# Minibinder substitutions against a ricin B lectin domain-containing protein

The target is a ricin B lectin domain-containing protein from Gammaproteobacteria.

Target sequence: MFKRFLMIGALALSLQANAGGVTNSGKISQMYVNAGWTMVHLPNLVTTVQGSKNNPDSCDNNHWYVIEPSDQNYTTMHSTLMTAQIAEKSVHFWVSGCGGQNRKYPKIASIWLNT

Starting binder sequence: NDPLANVEDDGATPEQIRQNVQALAVAMKTGSPGERLALKRAALTTKKGKRILRDYLKREAAQ

Backbone model:
């Protein structure tokens, strides 16, 4: 007789998709827009530490966050980001997944405009 | 007073200014009348915002 425990090590791989998370707060120093995306640079939000609070999905990035024209609420999000930048207001984000060029950047799903 | 009469340099490079003006232009193109007004009002609250708004309006006047 024998007891056998089947190790199912692969089941967790599908659970690693887009953990997401709430970032720290910061100010937008720069915006960049092209046909494929709007990007915002927040130099005080360190994103190079993989899996950190500001980069929970381990995107390959340097202080940039992204929204894309295909996002359901893109125009409102772009306007909110532009308002925050020009008024020098602090923001923070819920980010989920990676987007932008080569999917390098944490993708913004929600924006808090801090007062 | 003209709210744009004393626009000061905010230390941004010419490329950064161009990119920010482009981002403002996108917001102005797609925004409702109320959103566009809110953007203009927000820009008038900071030196950086005033510079971006001034450069945007110059670009619009040149078509």

Every structure and every effect on binding here is a computational prediction, not a measurement.

## A to E at position 12, K to A at 29, E to Q at 60

Binder A12, K29 and E60 make no stable contact with the target. The variant is predicted to be a better binder than the starting design and becomes the template. The new residues also stay off the target, and binder T30 loses its contact with target T75. The contacts do not explain the gain, and no single substitution can be credited.

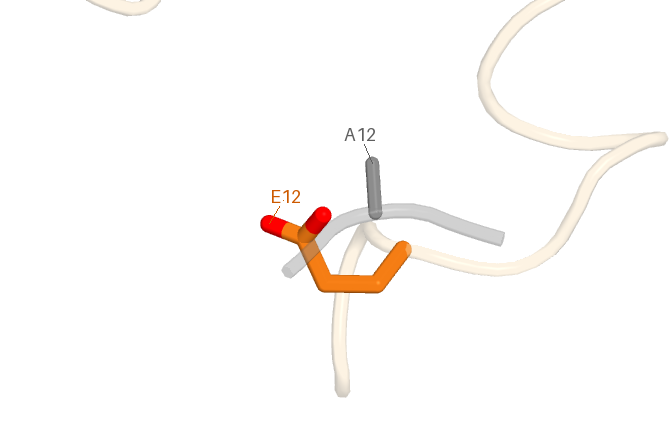
A to E at position 12, with the old side chain gray and the new one orange; target residues, blue in close-ups, are too distant to appear. Only one of the repeated predictions is pictured each time, with dashes for its possible hydrogen bonds; the text goes by what most predictions agree on, which may be fewer bonds.

## L to F at position 24

Binder L24, in helix 1, rests against target M82. Predicted binding increases, and the substitution is carried forward. F24 reaches both M82 and I86 of the target, and binder I52 joins it at M82, while binder D2 and L4 lose contacts. The larger ring probably covers this hydrophobic patch more fully.

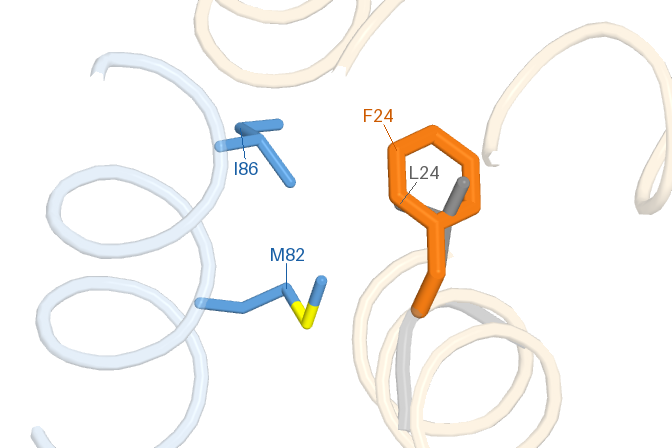
L to F at position 24, beside target M82 and I86.

## Q to E at position 16, N to D at 20, Q to E at 60

Binder Q16 lies against target Q30, N20 hydrogen-bonds to target Q85 and the M31 backbone, and Q60 has no lasting partner. The variant is predicted to engage the target less tightly than the template does and is set aside. E16 and D20 keep those contacts, but binder K48 leaves target Q85. Placing acids against neutral partners may carry a desolvation cost, though the three effects cannot be separated.

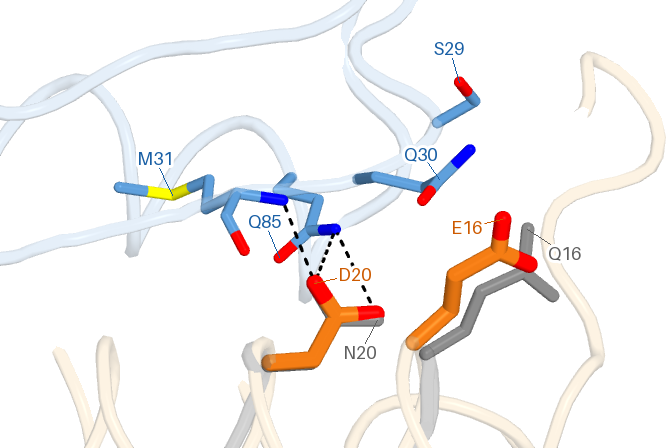
N to D at position 20 and Q to E at 16, with target S29, Q30, M31 and Q85.

## A to L at position 5

Binder A5 sits in a loop with no stable target contact. The modelled complex binds about as tightly as with the template, which is retained. L5 meets target W64 and Y105, and binder L4 regains target Y32. Extra packing from a possibly flexible loop seems to add little.

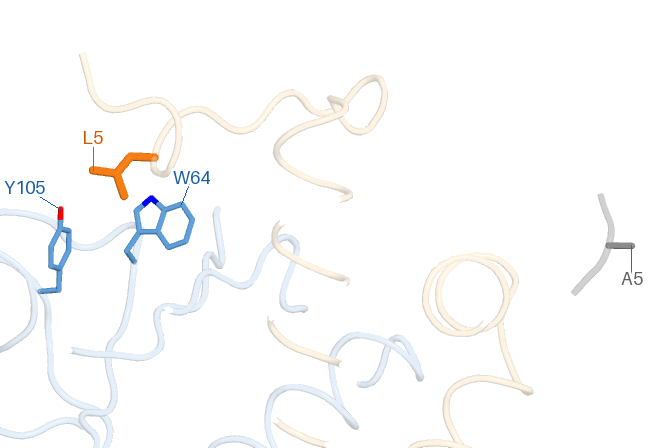
A to L at position 5 near target W64 and Y105, with the old binder overlaid on the new pose.

## F to W at position 24, A to L at 27, L to V at 39

All three original binder residues touch target M82, with F24 also reaching I86 and L39 reaching T83. The variant is predicted to be a far worse binder than the template and is dropped. It cannot be placed reliably, so its contacts are unknown. Enlarging two side chains and shrinking a third plausibly spoils the fit around M82.

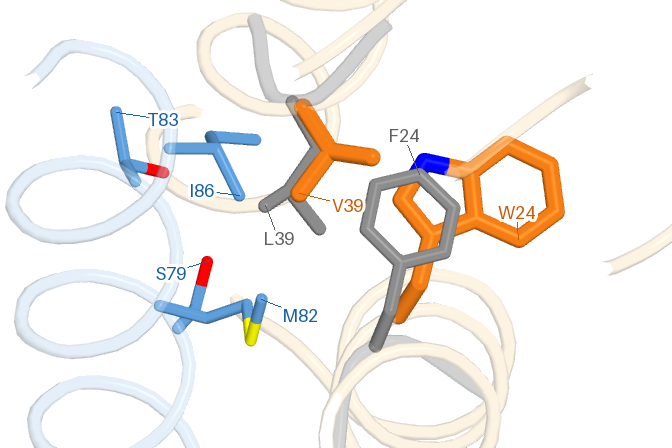
L to V at position 39 and F to W at 24, overlaid on the template's pose with target S79, M82, T83 and I86.

## A to N at position 23, A to I at 27, T to Q at 30

Binder A23 touches target M31 and hydrogen-bonds through its backbone to target H78. Binder A27 meets target M82, and T30 grazes target T75. Predicted binding falls sharply, so the template stays. No dependable bound arrangement emerges. The alanines may let helix 1 approach more closely than larger residues allow, but neither is tested alone.

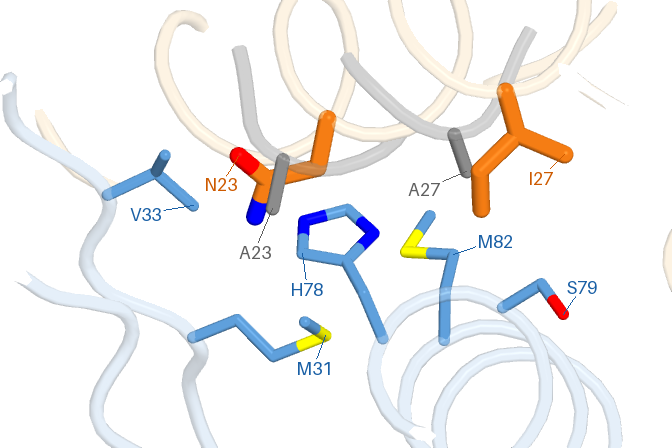
A to N at position 23 and A to I at 27, with target M31, V33, H78, S79 and M82.

## R to L at position 41

Binder R41, in helix 2, has no persistent target contact. The variant is expected to engage the target about as tightly as the template does and is not adopted. L41 also finds no partner, which probably explains why losing the charge matters little.

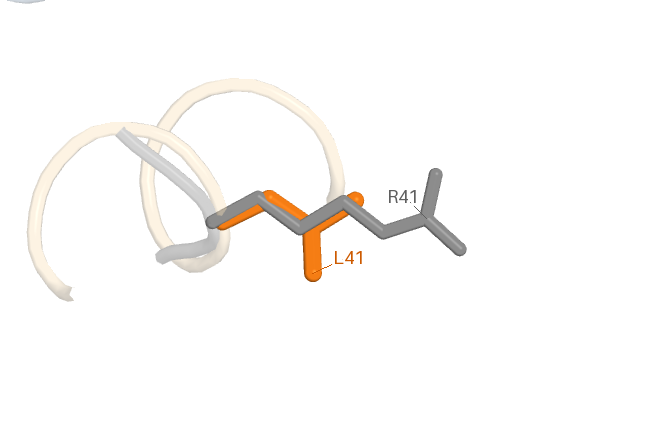
R to L at position 41, with no target residue near enough to show.

## F to V at position 24

Binder F24 covers target M82 and I86. The modelled complex binds far less tightly, and the template keeps F24. V24 reaches only M82, and the binder shifts, losing the hydrogen bond from Q19 to target Q30 and the packing of A42 and I52 against target I86 and M82, respectively. Valine appears too short to span the patch, consistent with phenylalanine's advantage over leucine.

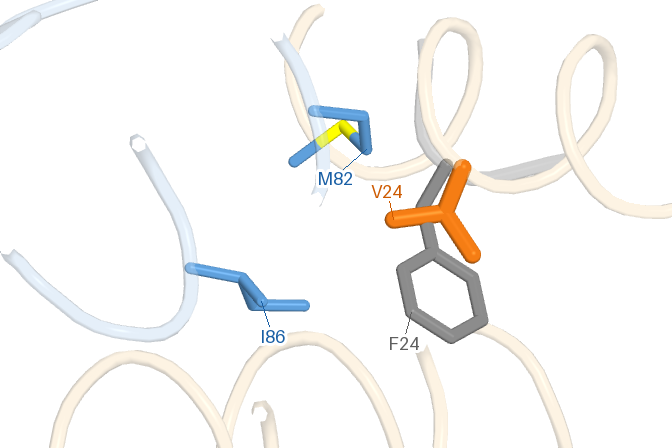
F to V at position 24, beside target M82 and I86.

## K to H at position 48

Binder K48, in helix 3, hydrogen-bonds to the target S29 backbone and lies along target Q85. The variant is a worse predicted binder than the template and is discarded. H48 gives up S29, hydrogen-bonds to Q85 and touches target I86 and E88. Binder N20 loses its own bond to Q85, and binder I52 moves from target M82 to I86. Histidine may lack lysine's reach and compete with N20.

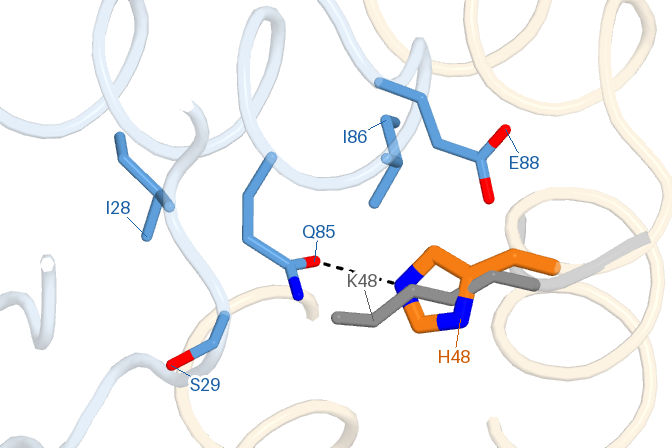
K to H at position 48, with target I28, S29, Q85, I86 and E88.

## L to F at position 39

Binder L39, in helix 2, sits against target M82 and T83. Computed binding drops steeply, so L39 stays. The variant has no trustworthy placement on the target. A rigid ring may be too bulky on this side of the hydrophobic patch, even though one suits position 24.

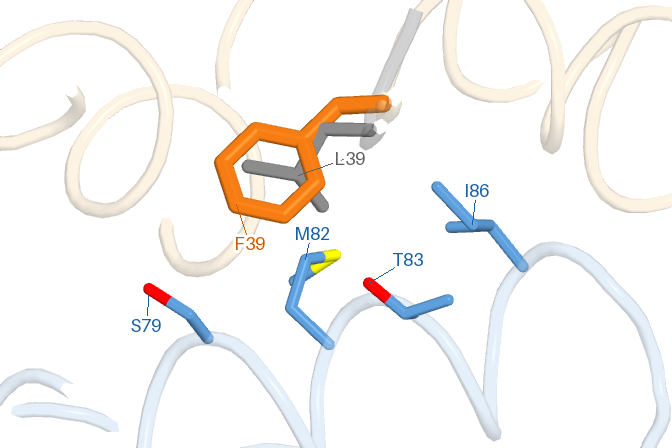
L to F at position 39, with target S79, M82, T83 and I86.

## N to R at position 20

Binder N20 bridges the target's M31 backbone and Q85 with hydrogen bonds. The variant is predicted to engage the target far less tightly than the template does and is dropped. Its bound position is uncertain. Long, charged arginine probably cannot fit where the short amide does.

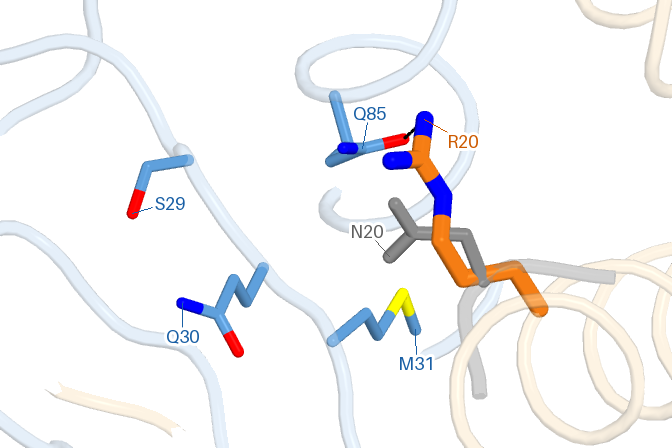
N to R at position 20, with target S29, Q30, M31 and Q85.

## E to H at position 35

Binder E35, in helix 2, hydrogen-bonds to target T76 and rests against target S79. The modelled complex binds much less tightly, leaving the template unchanged. H35 only brushes those residues. Glutamate's reach and its ability to accept a hydrogen bond from a hydroxyl likely matter here.

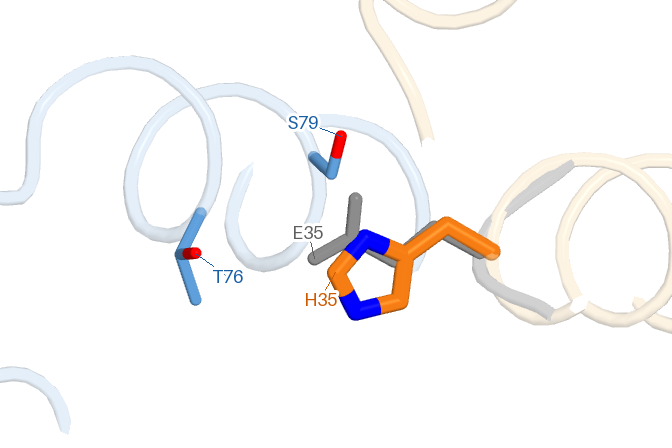
E to H at position 35, beside target T76 and S79.

## T to E at position 30

Binder T30, in helix 1, makes glancing contact with target T75. The variant is predicted to be about as good a binder as the template, which stays. E30 is similarly peripheral, suggesting that this edge of the interface can accommodate a charge.

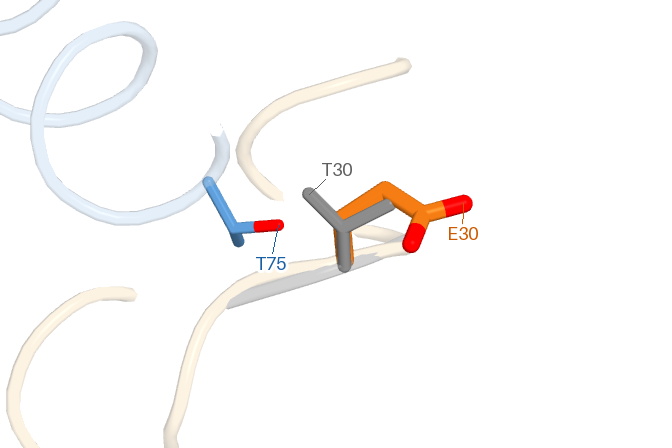
T to E at position 30, beside target T75.

## Q to T at position 16

Binder Q16, in helix 1, leans on target Q30. Predicted binding is essentially unchanged, and Q16 is retained. T16 makes the same contact, so a shorter neutral side chain seems sufficient.

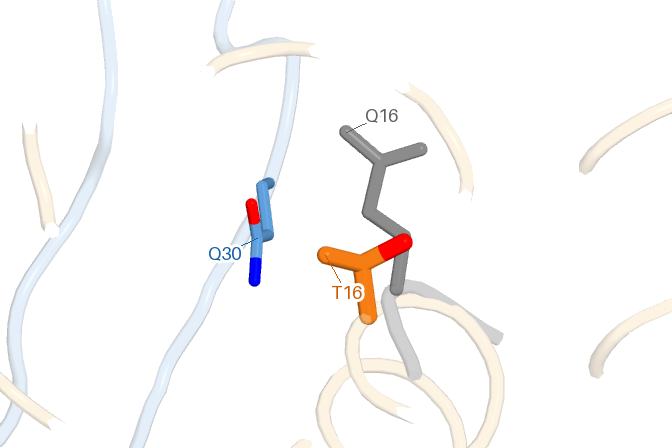
Q to T at position 16, beside target Q30.

## I to V at position 52

Binder I52, in helix 3, contacts target M82. The variant is predicted to engage the target more tightly and becomes the new template. V52 only skims M82, so its own contact does not explain the gain. The smaller side chain may give its neighbours room to settle.

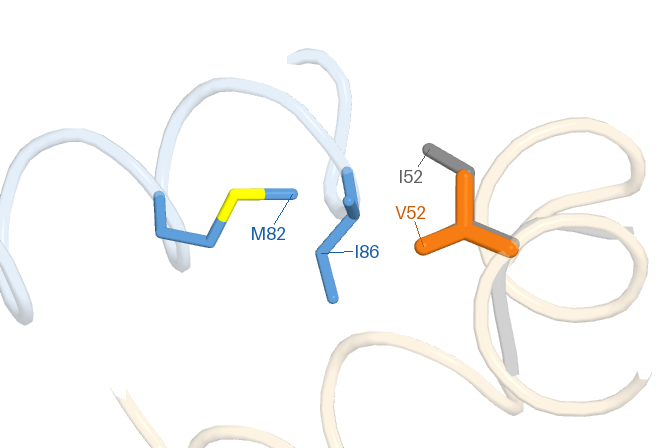
I to V at position 52, with target M82 and I86.

## N to L at position 20, A to G at 27, T to H at 30

In the current template, binder N20 hydrogen-bonds to target M31 and Q85, A27 touches target M82, and T30 rests on target T75. The variant's modelled complex binds less tightly, and the template stands. L20 lies against target M31, M82 and Q85 without the hydrogen bonds, while G27 and H30 hardly reach the target. Binder K48 trades its bond to target S29 for a salt bridge with target E88. Lost hydrogen bonds and a helix-loosening glycine could both contribute.

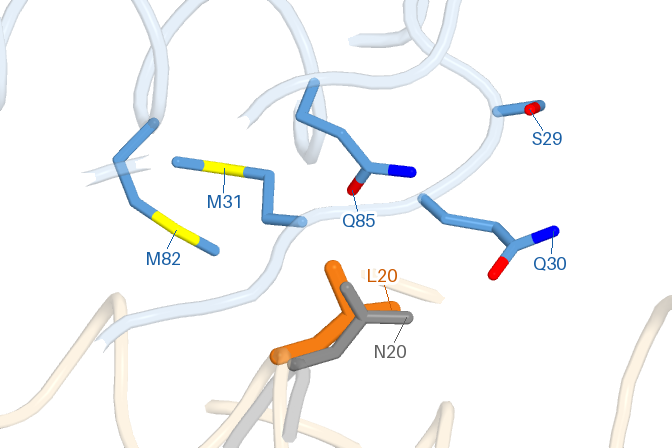
N to L at position 20, with target S29, Q30, M31, M82 and Q85.

## Final design

The best design overall carries A to E at position 12, L to F at 24, K to A at 29, I to V at 52 and E to Q at 60. It is predicted to bind far better than the starting design, with a confidently modelled interface.

Final binder sequence: NDPLANVEDDGETPEQIRQNVQAFAVAMATGSPGERLALKRAALTTKKGKRVLRDYLKRQAAQ

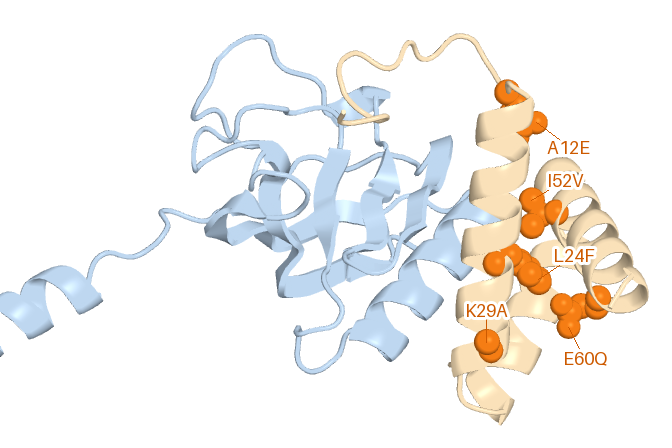
The final complex, with the target pale blue, the binder pale orange and side chains that differ from the start as orange spheres.

## What this target wants from a binder

The predictions favor closely fitted hydrophobic side chains around target M82 and I86: phenylalanine at binder position 24, leucine at 39 and valine at 52. Size matters in both directions, since valine at 24 and phenylalanine at 39 are each strongly disfavored. Alanine looks safest at 23 and 27, although that evidence comes only from combined substitutions.

Around this patch, the predictions favor specific hydrogen bonds: binder N20 to the target's M31 backbone and Q85, binder E35 to target T76, and binder K48 to the target's S29 backbone. They argue against arginine at 20 and histidine at 35 or 48, and less certainly against aspartate or leucine at 20. Binder positions 5, 16, 30 and 41 tolerate the single substitutions tried, and added contacts alone do not ensure tighter predicted binding.